# A nanobody against an archaeal sterol carrier protein

The binder covered a mostly helical surface of an archaeal sterol carrier protein, where leucines, a methionine and a tyrosine lay among charged side chains. All structures and changes in binding described here were computed, and none was measured.

Target sequence: MKEILQELVDKFNAKDDPRKEKIKDLRRTIVIRFTDDGTYNFKLEDAKLSDVEEGEIQADILVETTTQIFKDILDKKEDALTAYLTKKIKIKAKLMDKLLLSDLLK

Starting nanobody sequence: QVQLVESGGGLVQPGGSLRLSCVDSRSITDYTFGNWYRQAPGKERELVAALIGGISAEYADSVKGRFTISRDNAKNTVYLQMRDLKPEDTAVYYCNLAKRGGLLDAPWGQGTQVTVSS

Residues are numbered sequentially along each chain, not by an antibody scheme. Every mutation was in the binder.

## The hydrophobic face and its charged rim

Trial 1 made E58L in CDR2, where the glutamate had hydrogen-bonded to target Y84 and formed a salt bridge with target K98. The result was a tighter predicted binder than the starting design and became the running best. L58 lay against target Y84 and L95. Nearby, binder I52 shifted from target L99 to L81 and L85, and binder F33 from target S102 to L81. Covering greasy surface was probably worth more here than the polar bonds, which must compete with water.

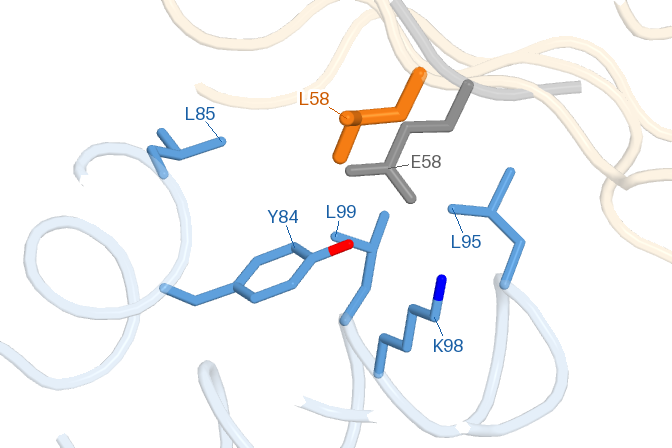
Mutation E58L near target Y84, L95 and K98, with the old side chain gray, the new one orange and target residues blue. Here and below, any dashes link polar atoms that lie close in one sampled model; the text counts only contacts that most of the models share.

Trial 2 introduced R100N in CDR3. The arginine had formed salt bridges with target D79 and D103, touched L81 and K106, and hydrogen-bonded to the backbone of S102 and D103. The variant was predicted to bind far less strongly. No reliable complex emerged, presumably because a short, neutral asparagine could not span the two aspartates.

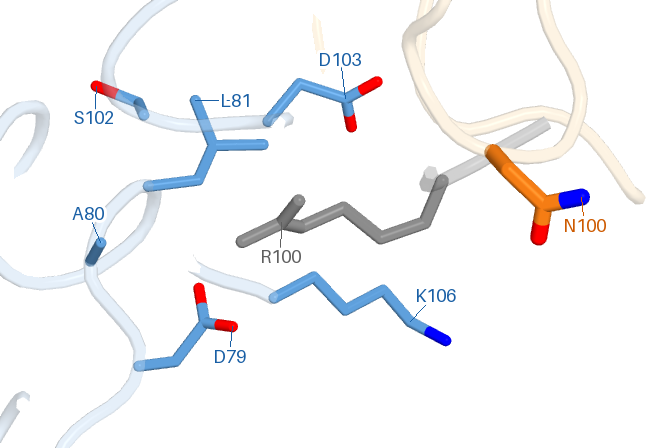
Mutation R100N laid onto the earlier design's pose, near target D79, L81, D103 and K106.

Trial 3 made L103Y in CDR3, replacing a leucine that nestled among target M96, L99, L100 and D103 and hydrogen-bonded to D103 through its backbone. In the model, this variant engaged the target much less strongly than the running best did. Its placement was uncertain, and the site may have been shaped too closely around leucine to accept a ring.

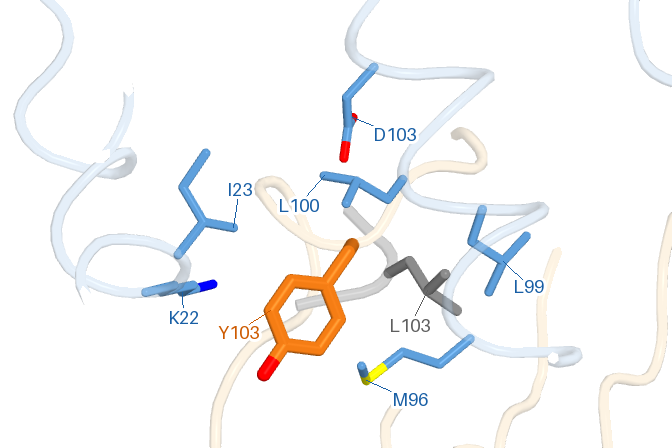
Mutation L103Y beside target M96, L99, L100 and D103.

## The edges of CDR1 and CDR2

Trial 4 combined T29A in CDR1 with G53N in CDR2, neither position having kept steady contact with the target. So mutated, the binder was expected to hold the target about as strongly, and the pair was not kept. The new residues also stayed clear of the target, which likely explained the indifference.

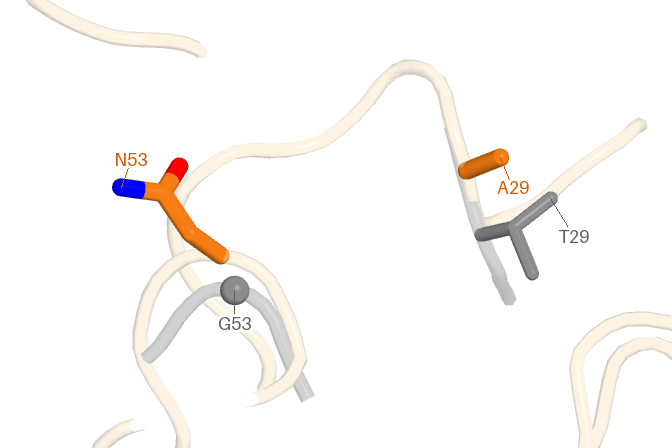
Mutations T29A and G53N, with no target residue close enough to be drawn.

Trial 5 paired S56T with A57G in CDR2. The serine had rested against target L85, while the alanine had no lasting contact. Predicted binding resembled that of the running best, which stayed in place. T56 only grazed L85, G57 made no steady contact, and binder I52 regained target L99, small shifts that apparently added up to little.

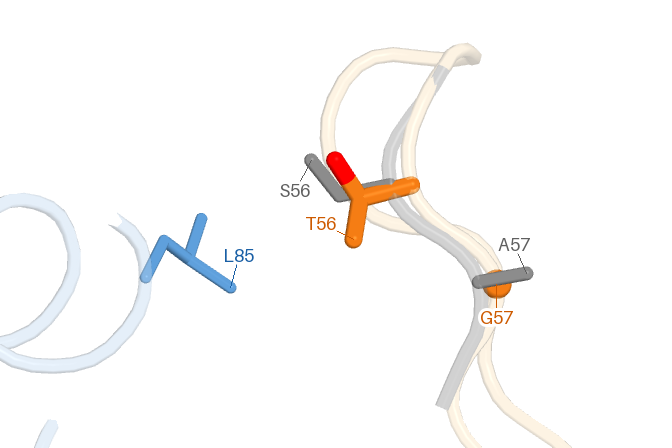
Mutations S56T and A57G near target L85.

## The target's aspartates and neighboring leucines

Trial 6 evaluated R100K, at the arginine that bridged target D79 and D103, and the outcome was a looser predicted binder than the running best. Lysine retained the salt bridge to D79 but lost the arginine's other contacts. Positive charge alone seemed insufficient, since a single amino group cannot donate hydrogen bonds as widely as a flat guanidinium group.

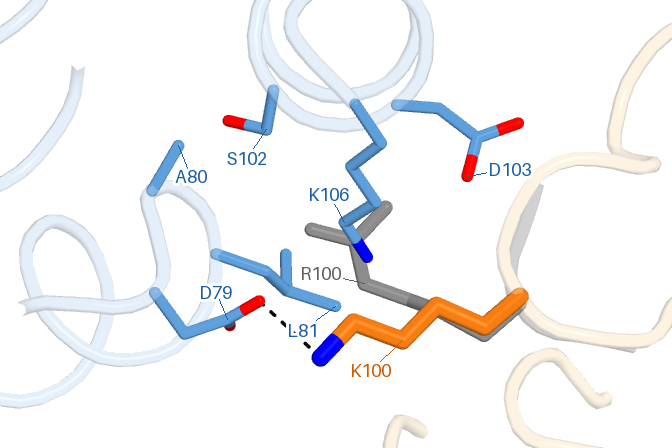
Mutation R100K near target D79, S102 and D103.

Trial 7 replaced the same bridging arginine through R100S. This variant probably bound far less strongly, according to the prediction, and no dependable pose was found. Like asparagine, serine lacked both reach and charge. The series suggested that a long cation preserved part of the interaction and that arginine was needed for all of it.

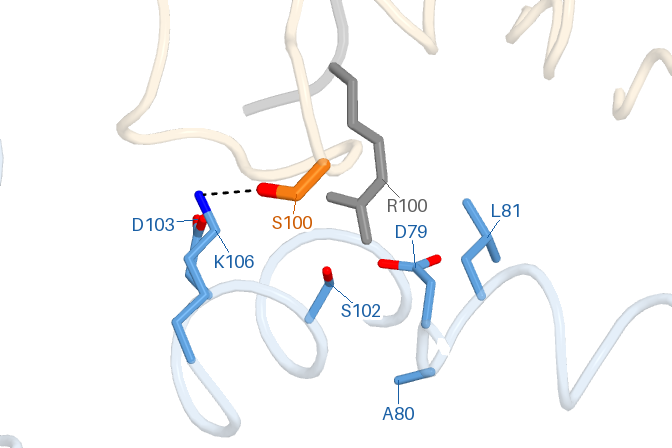
Mutation R100S near target D79, L81 and D103.

Trial 8 tested S56T alone, at the serine touching target L85. The modelled variant engaged the target about as strongly as the running best did and was not adopted. Threonine again just brushed L85, so its extra methyl group appeared to add nothing useful.

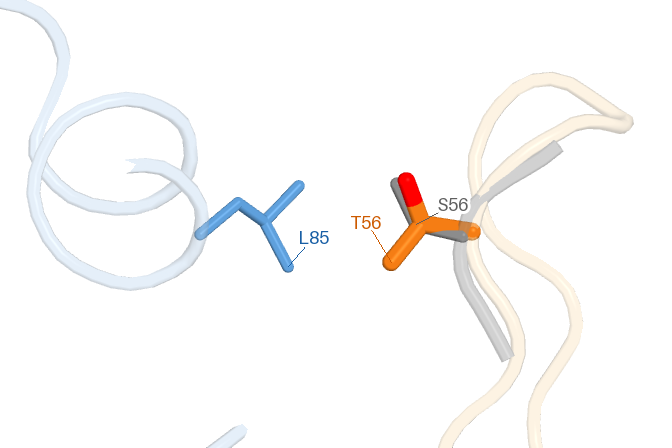
Mutation S56T beside target L85.

Trial 9 made L103I, at the leucine seated against target M96, L99, L100 and D103. With this mutation, the binder was predicted to bind less strongly. Isoleucine kept L99 and D103, including the backbone hydrogen bond, but lost M96 and L100. It is as large and as greasy as leucine but branches nearer the backbone, so shape was the likely cause.

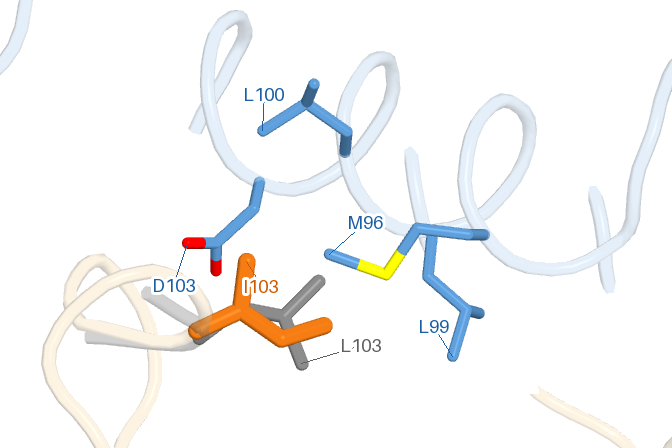
Mutation L103I among target M96, L99, L100 and D103.

Trial 10 introduced G102H in CDR3, where the glycine's backbone had hydrogen-bonded to target D103. Computed binding was similar to that of the running best, which was retained. Histidine preserved that bond and added no contact, suggesting that the position worked through its main chain.

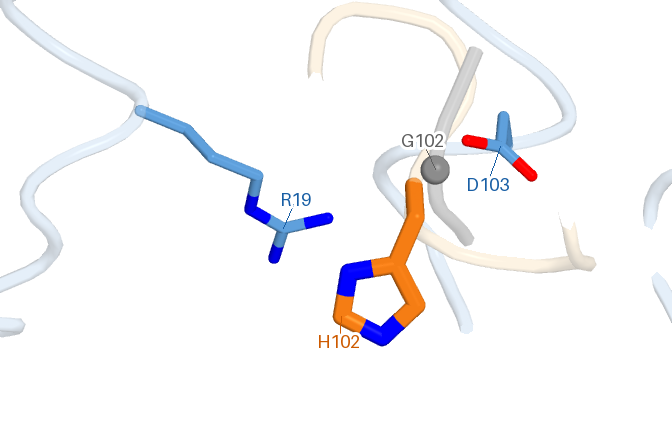
Mutation G102H near target R19 and D103.

## The binder's loops from L85 to K22 of the target

Trial 11 evaluated S56G, removing the side chain that met target L85, and gave a much looser predicted binder than the running best. G56 had no steady contact. Binder I55 and L58 now met L85 while I52 left it, F33 lost target D103, and R100 lost target L81 but gained a hydrogen bond to S102. Since threonine had been tolerated with little contact, glycine's flexibility may have unsettled CDR2, though the contacts did not fully explain so large a drop.

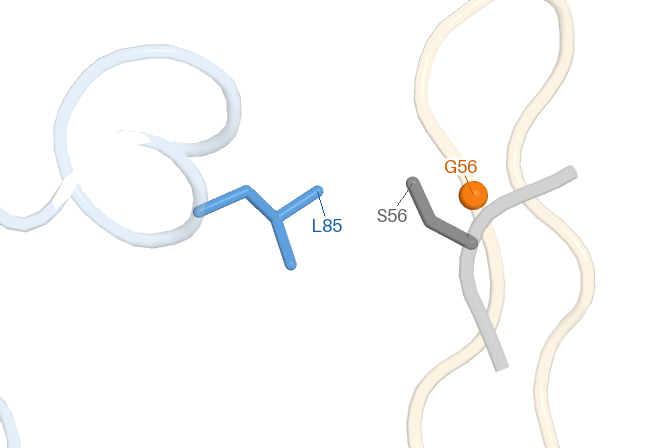
Mutation S56G beside target L85.

Trial 12 combined Y59D in CDR2 with L103F in CDR3. The tyrosine had skimmed target L95, and the leucine had occupied the patch around target M96, L99 and L100. The variant was predicted to bind far less strongly and could not be placed with confidence. A poorly fitting ring would agree with L103Y, but a new charge near L95 could also have hurt, and the two were not separated.

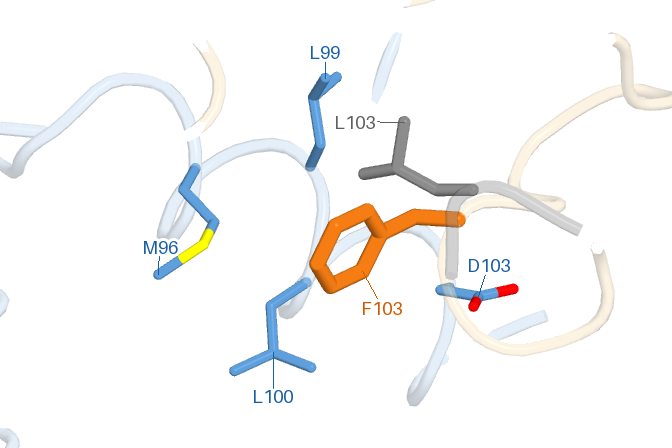
Mutation L103F among target M96, L99, L100 and D103.

Trial 13 made G102K, at the glycine whose backbone bonded to target D103. In the model, the variant engaged the target about as strongly as the running best did, and it was not carried forward. The backbone bond persisted, but lysine formed no salt bridge. As with histidine, the side chain probably pointed away from the target.

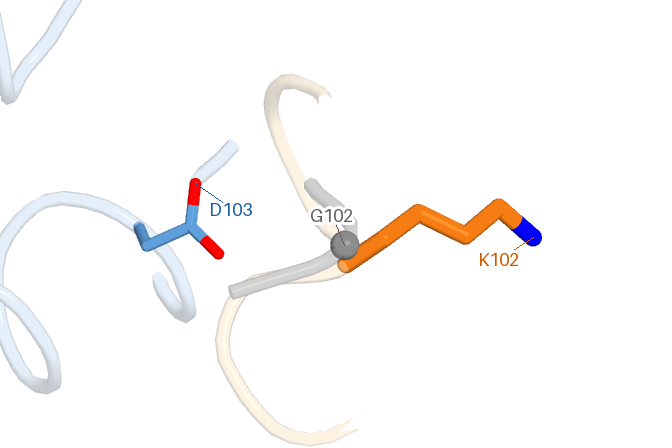
Mutation G102K near target D103.

Trial 14 introduced F33V in CDR1, where the ring had lain against target L81, L99 and D103. So changed, the binder was expected to bind much less strongly. No trustworthy pose was obtained. Valine was probably too short to cover the space between those residues.

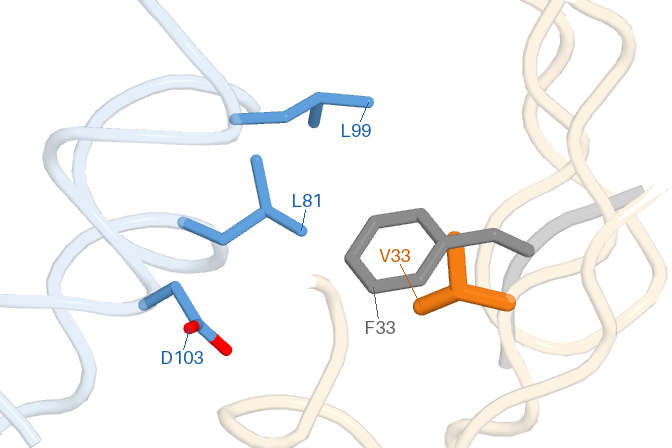
Mutation F33V near target L81, L99 and D103.

Trial 15 paired G101L with L104Y in CDR3. The glycine's backbone had bonded to target D103, while the leucine had touched target K22 and L100 and made a backbone hydrogen bond to K22. Predicted binding trailed far behind that of the running best, with no convincing arrangement of the complex. Added bulk at either position might have displaced the loop, but neither mutation was tested alone.

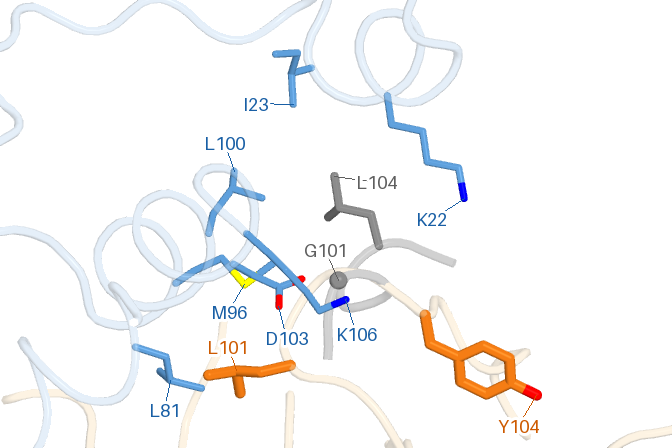
Mutations G101L and L104Y laid onto the earlier design's pose, near target K22, L100 and D103.

Trial 16 evaluated F33Y in CDR1 together with G53N in CDR2. The phenylalanine had contacted target L81, L99 and D103, and the glycine had no steady partner. The result was a tighter predicted binder and became the running best. Y33 kept the ring's contacts and added a hydrogen bond to D103, while N53 stayed off the target. That bond offered a plausible explanation, and G53N had shown no benefit alongside T29A, but neither mutation was isolated, so the gain belonged to the pair.

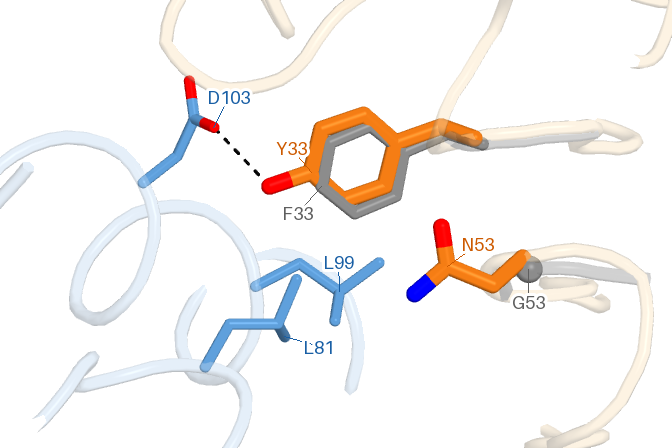
Mutations F33Y and G53N, with target L81, L99 and D103.

## The whole interface

The best design carried E58L, F33Y and G53N. It was predicted to bind far more strongly than the starting nanobody, with moderate confidence in the modelled interface.

Final nanobody sequence: QVQLVESGGGLVQPGGSLRLSCVDSRSITDYTYGNWYRQAPGKERELVAALINGISALYADSVKGRFTISRDNAKNTVYLQMRDLKPEDTAVYYCNLAKRGGLLDAPWGQGTQVTVSS

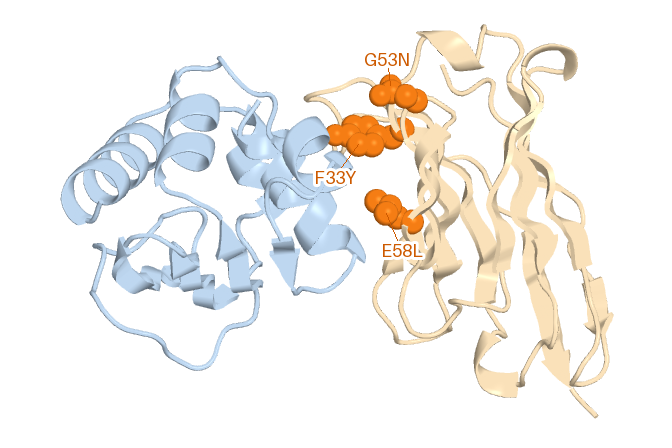
The final complex, with the target pale blue, the binder pale orange and side chains differing from the start as orange spheres.

The predictions favored hydrophobic cover for the target's helical leucines. Binder L47 in the framework lay over target L95, M96 and L99, and binder I52 over L81, L85 and L99. At binder position 58, leucine against target L95 was preferred to glutamate. Binder position 103 called for leucine's particular shape, and position 33 for an aromatic ring, with tyrosine also able to bond to target D103.

At the charged rim, the predictions favored arginine at binder position 100, spanning target D79 and D103. The backbone of binder residues 101 to 103 also held D103, while binder L104 met target K22 and L100. Binder position 102 accepted histidine or lysine without benefit, and position 56 accepted serine or threonine.

The changes to avoid, by these predictions, were replacing binder R100, even with lysine, putting a ring or isoleucine at 103, shrinking the ring at 33 to valine, placing glycine at 56, and enlarging 101 and 104 together.